Fitting a Two-Helix Minibinder to MJ0769

A surface that mixes hydrocarbon with charge poses a chemical problem: covering nonpolar groups is favorable, but polar groups stripped of water need new partners. The site considered here, on the uncharacterized protein MJ0769 from Methanocaldococcus jannaschii, was such a surface, and the binder was a helical protein of 65 residues. All structures and outcomes were computed rather than measured, and real binding may differ.

Target sequence: MIEIKISKIPRWDEINKIVKLREKDLVLLKLPKSVYEHPKMAYKLEYLKKKGIFIEVENAKRGRKRKVDDETVKKIHELIIEGYSVREIGNILGIGKSTVWDYAKDCIKELKLERFKKLVWEYREYLINKGKYSPSLQVLFLELEATVDYDLEKAKKILEDIIKHVKEF

Starting binder sequence: SMSRRELRRRKMRIVRPLVRMLEKMQAIIERLEAEGSEQAEREIRRIRARMREVRARIREILASN

Computed backbone of the complex, before any changes:
């Protein structure tokens, strides 16, 4: 998966470069909440989602000071699923990045899988909200759900099929 | 190597979710048949093609060592 981070509303020529990268791999676009919510970005976001670009909003919340307890571990996992780095999580939660890594390192593969599932779920909700969730697409998402836990590469290929169908309409 | 019983258990963990998914796909086809439109018929054909691929995958999993 190709990951791209932006900090400003991109021009249309930059949007087209991002969409072209989708020809090579799945693309995840990371952007701040302020950009995501900006009115001038709304149509560009819709276009990107139609072209199969996944959107991840980077959360700007400051971490509260926390002891390393069970609730802190759960928060670390949630932030990893949302796509924050070990360094960013440490800053958000007010704990050392080595401490974050100690709780995350054994689960990194599982956390990547949960992140993939989250992106797929968000894309499905987008398609439903836009009235593009046809019966054929529903079937492909069902197949993806039934496959993802034991064959992630096949699940990614099913996601390619979903994006192809959305592009056709 | 793994015993025959253990191999079958692992295969069924993978196959059961796929069978449940096929049941859901069939339910979608039945709702589309009730609609009866040309668009619904195109959707049914696409879904049936996908179901055939899933059934083939189930057969491959059950046949593997």
């Amino acid at each position: 998966m190709i990951e791209i981070k932006i900090s400003k509303i991109p021009r249309w020529d930059e949007i087209n470069k991002i969409v072209k990268l989708r020809e090579k791999d799945l693309v995840l676009l990371k952007l701040p909440k302020s950009v995501y919510e900006h009115p001038k970005m709304a149509y560009k976001l819709e276009y990107l989602k139609k072209k199969g670009i996944f959107i991840e909003v980077e959360n700007a919340k400051r971490g509260r000071k926390r002891k390393v307890d069970d609730e802190t571990v759960k928060k670390i996992h949630e932030l990893i699923i949302e796509g924050y780095s070990v360094r960013e999580i440490g800053n958000i939660l007010g704990i050392g990045k080595s401490t974050v890594w100690d709780y995350a390192k054994d689960c990194i593969k599982e956390l990547k899988l949960e992140r993939f599932k989250k992106l797929v779920w968000e894309y499905r909700e987008y398609l439903i909200n836009k009235g593009k969730y046809s019966p054929s697409l529903q079937v492909l998402f069902l197949e993806l759900e039934a496959t993802v836990d034991y064959d992630l590469e096949k699940a990614k290929k099913i996601l390619e099929d979903i994006i192809k169908h959305v592009k056709e309409f | 190597s793994m015993s025959r019983r253990e191999l079958r258990r692992r295969k069924m963990r993978i196959v059961r979710p796929l069978v449940r998914m096929l049941e859901k796909m069939q339910a979608i086809i039945e709702r589309l048949e009730a609609e009866g439109s040309e668009q619904a018929e195109r959707e049914i054909r696409r879904i049936r093609a996908r179901m055939r691929e899933v059934r083939a995958r189930i057969r491959e999993i059950l046949a593997s060592n």

Below, residues numbered up to 65 belong to the binder and those above 130 to the target. In the starting model, the binder's first helix laid I14, L18, M21, K24, M25, I28 and L32 along a target strip running from Y150 to P135. The second helix added packing through I47 and V54 and polar contacts through E43, R50 and R57. Each step modified the template, meaning the best design so far, and was judged against it.

The first step, R46Q, pushed predicted binding downward. Arginine had only grazed target S136, whereas glutamine formed a hydrogen bond to it. However, binder R57 lost its hold on T147 and K154, and the contacts around Y150 were rearranged, which may have outweighed the new bond. The template was unchanged.

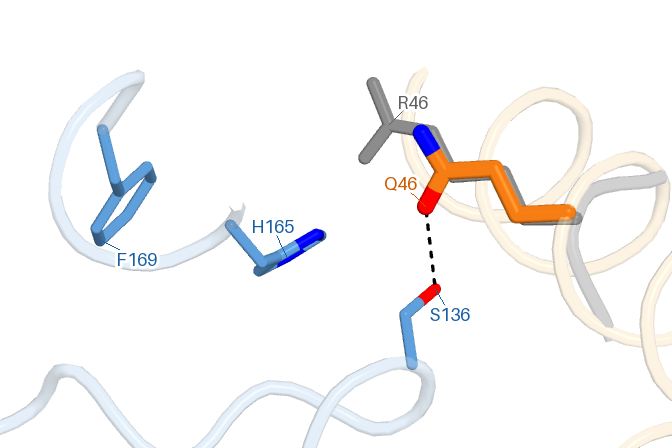
R46Q, with the old side chain in gray, the new one in orange, and target S136, H165 and F169 in blue. The close-ups each come from a single predicted structure, whose polar contacts are dashed; the description keeps to bonds found in a majority of the models.

With I28A, the binder was predicted to underperform the template by a wide margin. Isoleucine had rested against target Q138, and with alanine the binder could not be placed reliably. Since this was the only substitution, the larger side chain probably supplied important packing, and I28 was retained.

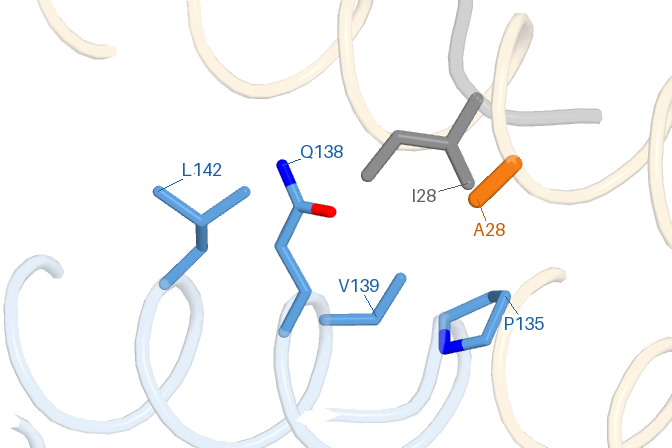
I28A beside target P135, Q138, V139 and L142.

After K24V, the binder showed a slight gain in computed affinity. Both side chains lay against target L142, but valine could plausibly cover the leucine without bringing a charge or a long, flexible chain. Elsewhere, binder E43 settled against P135 and R46 against S136 and F169, while L18 left Y150. This variant became the template.

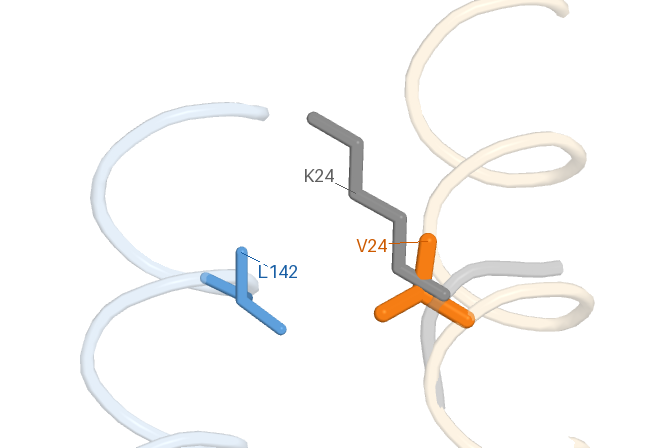
K24V beside target L142.

In the mutant combining V24W, I28M and I47L, predicted binding was greatly diminished. The old residues had covered target L142, Q138, P135 and V139, and their replacements gave no dependable binding geometry. All were still nonpolar, which suggested that size and shape mattered here, although no single substitution could be blamed. None was kept.

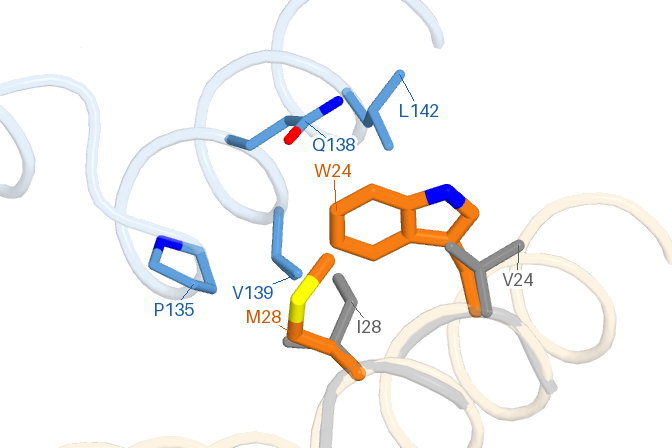
V24W and I28M in superimposed binders, with target P135, Q138, V139 and L142.

Together, Q26R, R45E and M51A lowered expected binding and were set aside. None of these positions made steady contact with the target before or after. Binder R57 traded its contacts with E143, T147 and K154 for a salt bridge to D151, but the contacts did not reveal how the substitutions caused this.

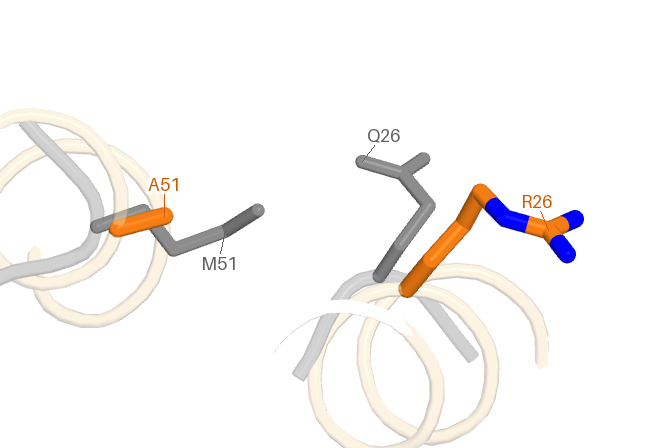
Q26R and M51A, with no target residue near enough to draw.

The variant bearing E43Y, R50V and R57Y fell far short of the template in predicted binding. E43 had hydrogen-bonded to target S136, R50 had formed salt bridges with E143 and D161, and R57 had reached E143, T147 and K154. The discarded variant had no reliable placement, probably because so much of this polar network was removed at once.

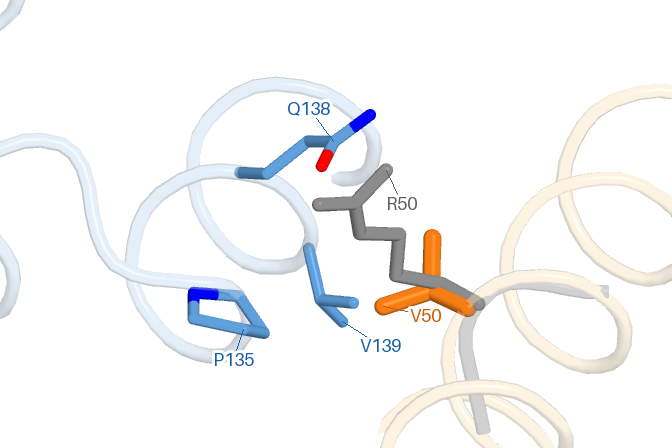
R50V in superimposed binders, with target P135, Q138 and V139.

P17L, R46S and R57K brought a large loss in computed affinity, and the template stood. P17 had touched target A146, R46 had lain against S136 and F169, and R57 had bonded to E143 and T147. Lysine keeps arginine's charge but not its broad hydrogen-bonding group, and serine has little reach. Either could have mattered, as could replacing proline, but the new complex was too uncertain to tell.

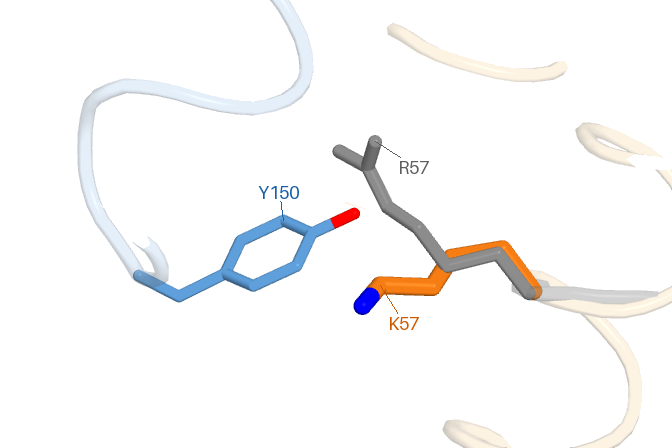
R57K in superimposed binders, with target Y150.

In the mutant carrying R9E, R13A and R46F, predicted binding was enhanced. Position 9 stayed out of contact, and position 13 gave up only a glancing touch on target Y150. F46 packed against S136, L140 and H165, where arginine had met S136 and F169. An aromatic ring suits leucine and histidine neighbors, making it a plausible contributor, though it was not tested alone. All three substitutions entered the template.

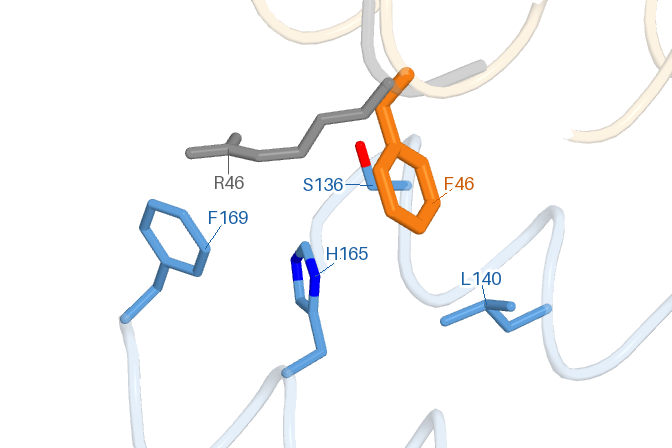
R46F among target S136, L140, H165 and F169.

The combination of I14A, E43D and R57Y left expected binding about where it was and was not adopted. A14 still touched target Y150. The shorter D43 kept a hydrogen bond to S136 but lost the one to its backbone, while Y57 stayed against K154 and bonded to D151 instead of T147. Each replacement apparently preserved enough of its predecessor's role.

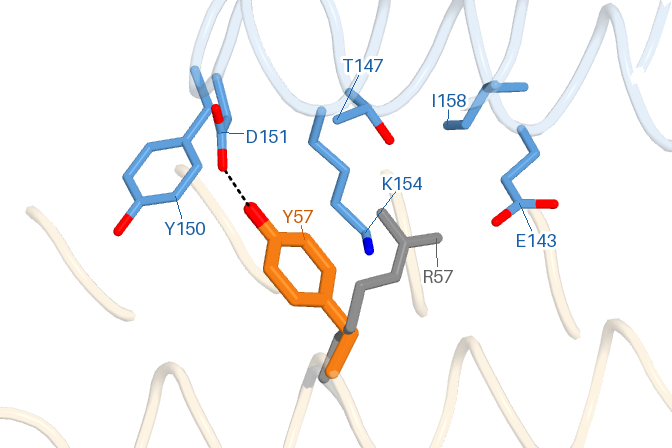
R57Y with target E143, T147, Y150, D151, K154 and I158.

When I14W, P17F and R57E were assessed, predicted binding fell far below that of the template, which was retained. W14 spread from target Y150 onto A146 and T147, F17 lost proline's faint touch on A146, and E57 formed a salt bridge with K154 but no longer bonded to T147. Meanwhile, binder R50 lost its bridge to D161, V54 left E143 and M21 left A146. The new contacts seemed to come at the expense of more useful ones.

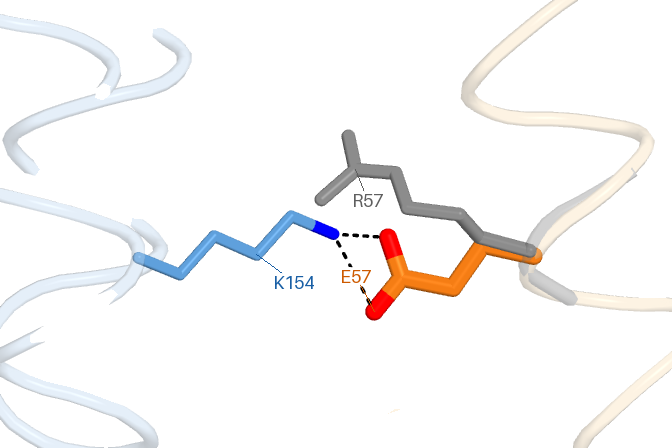
R57E in superimposed binders, with target K154.

After I14E alone, computed affinity dropped sharply, so the template kept isoleucine. Glutamate did not maintain the packing against target Y150, and the changes extended to the second helix, where R50 lost L140 and D161 and V54 lost E143. In this sequence, a charge beside the aromatic ring may have shifted the way the whole binder sat.

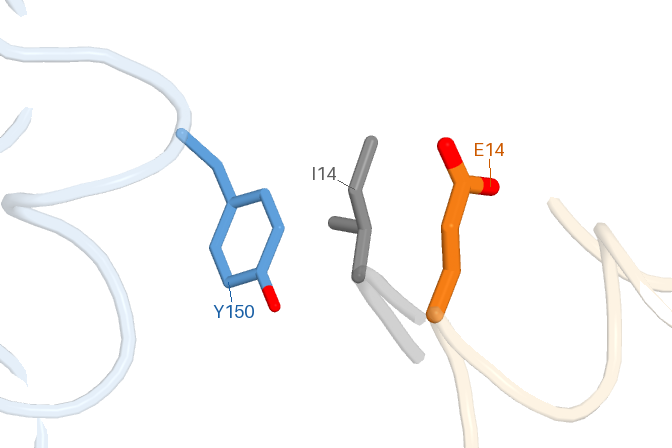
I14E beside target Y150.

The mutant with M21Y, I28S and L32V had diminished predicted binding and was not kept. Y21 held target L142 and E143 but lost A146, while the smaller S28 and V32 no longer reached Q138 and P135. Binder E43 also lost its hydrogen bonds to S136, suggesting that this end of the interface had loosened.

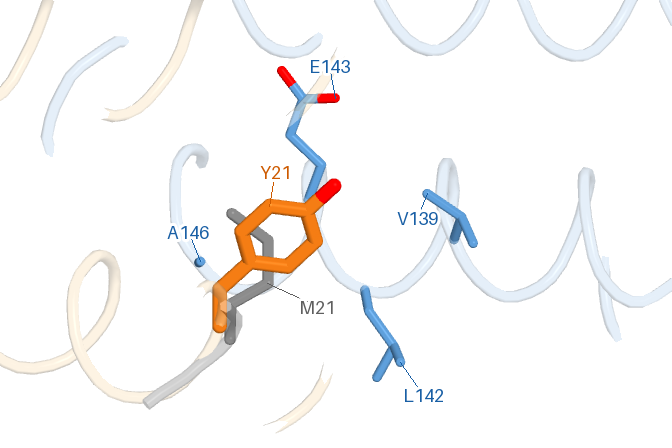
M21Y with target V139, L142, E143 and A146.

Introducing M12R, F46R and R52E moved expected binding downward, leaving the template in place. Positions 12 and 52 had no steady target partner in either form. Arginine at 46 kept S136 but gave up the ring's contacts with L140 and H165. This supported a role for phenylalanine, although the other charge changes could have contributed.

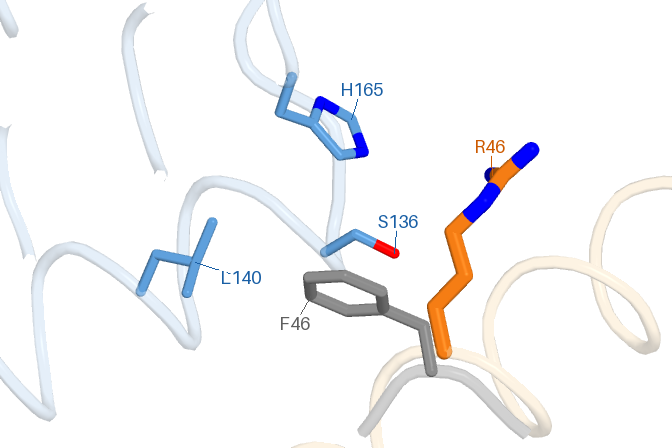
F46R beside target S136, L140 and H165.

With I14E, M25A and E60R, the binder was predicted to outperform the template, and it became the new one. This time E14 maintained the packing against target Y150. A25 touched V139 as methionine had, and position 60 remained out of contact. Binder P17 gained A146 and I47 gained S136, while M21 lost A146 and R50 lost V139. Because I14E alone had been so unfavorable, M25A, E60R or both evidently compensated. Perhaps the small alanine let the helices settle differently against the target.

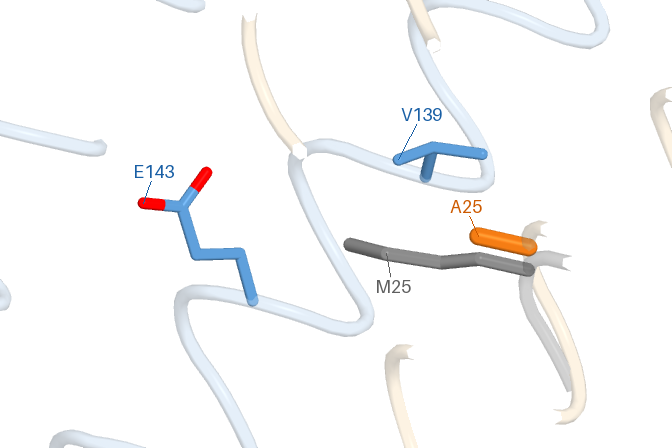
M25A beside target V139 and E143.

After E14I, A25M and F46R, the binder showed a large loss in computed affinity, and all three reversals were dropped. Positions 14 and 25 still met target Y150 and V139. R46 reached S136 and H165 but not L140, while binder E43 lost its packing against P135 and I47 left S136. The result was consistent with a preference for A25 and F46, without separating their effects.

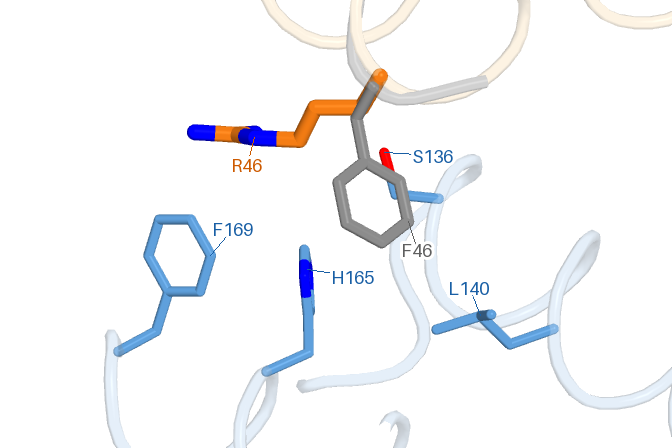
F46R with target S136, L140, H165 and F169.

In the mutant bearing A13R, E14I and E23R, predicted binding was essentially preserved, and the template was not replaced. R13 lost alanine's packing and backbone hydrogen bond with target Y150, I14 met that ring as glutamate had, and position 23 stayed out of contact. New packing between binder L18 and Y150, with salt bridges from E53 to K154 and R57 to E143, may have offset the loss. Glutamate at 14 therefore appeared dispensable.

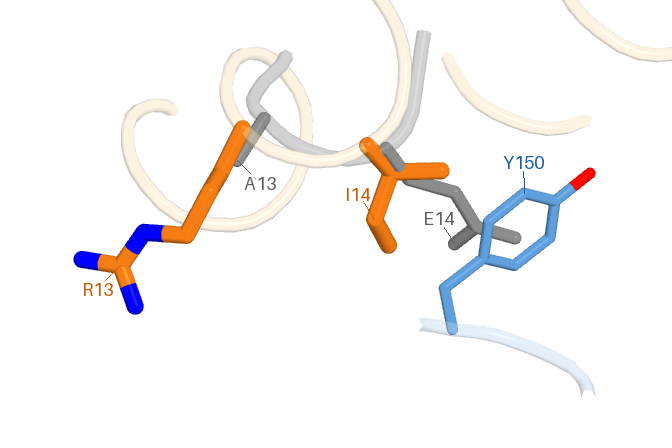
E14I and A13R beside target Y150.

The best design overall carried R9E, R13A, I14E, K24V, M25A, R46F and E60R. It was predicted to bind far better than the starting binder, through a confidently modelled interface.

Best binder sequence: SMSRRELRERKMAEVRPLVRMLEVAQAIIERLEAEGSEQAEREIRFIRARMREVRARIRRILASN

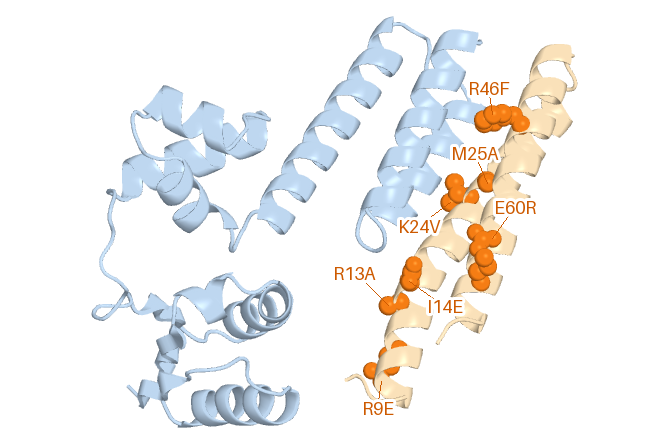
The whole complex, with the target in pale blue, the binder in pale orange and side chains differing from the start as orange spheres.

For this target, the predictions favored a closely fitted nonpolar face on the binder's first helix: P17 and L18 against target A146, M21 and V24 against L142, I28 against Q138 and L32 against P135. Single substitutions supported isoleucine over alanine at 28 and, slightly, valine over lysine at 24. A small residue at 25, facing V139, and an aromatic ring at 46, facing L140 and H165, were favored in combinations. Position 14 accepted several side chains against Y150, depending on the surrounding sequence.

On the second helix, the favored designs kept a hydrogen-bonding acid at 43 for target S136, isoleucine at 47 over P135 and V139, arginine at 50 for E143 and D161, and a long hydrogen-bonding residue at 57 near T147 and K154. The predictions argued against shrinking I28, reshaping several central nonpolar residues together, stripping the second helix of its charged contacts, or accepting new contacts that cost R50 its salt bridge to D161.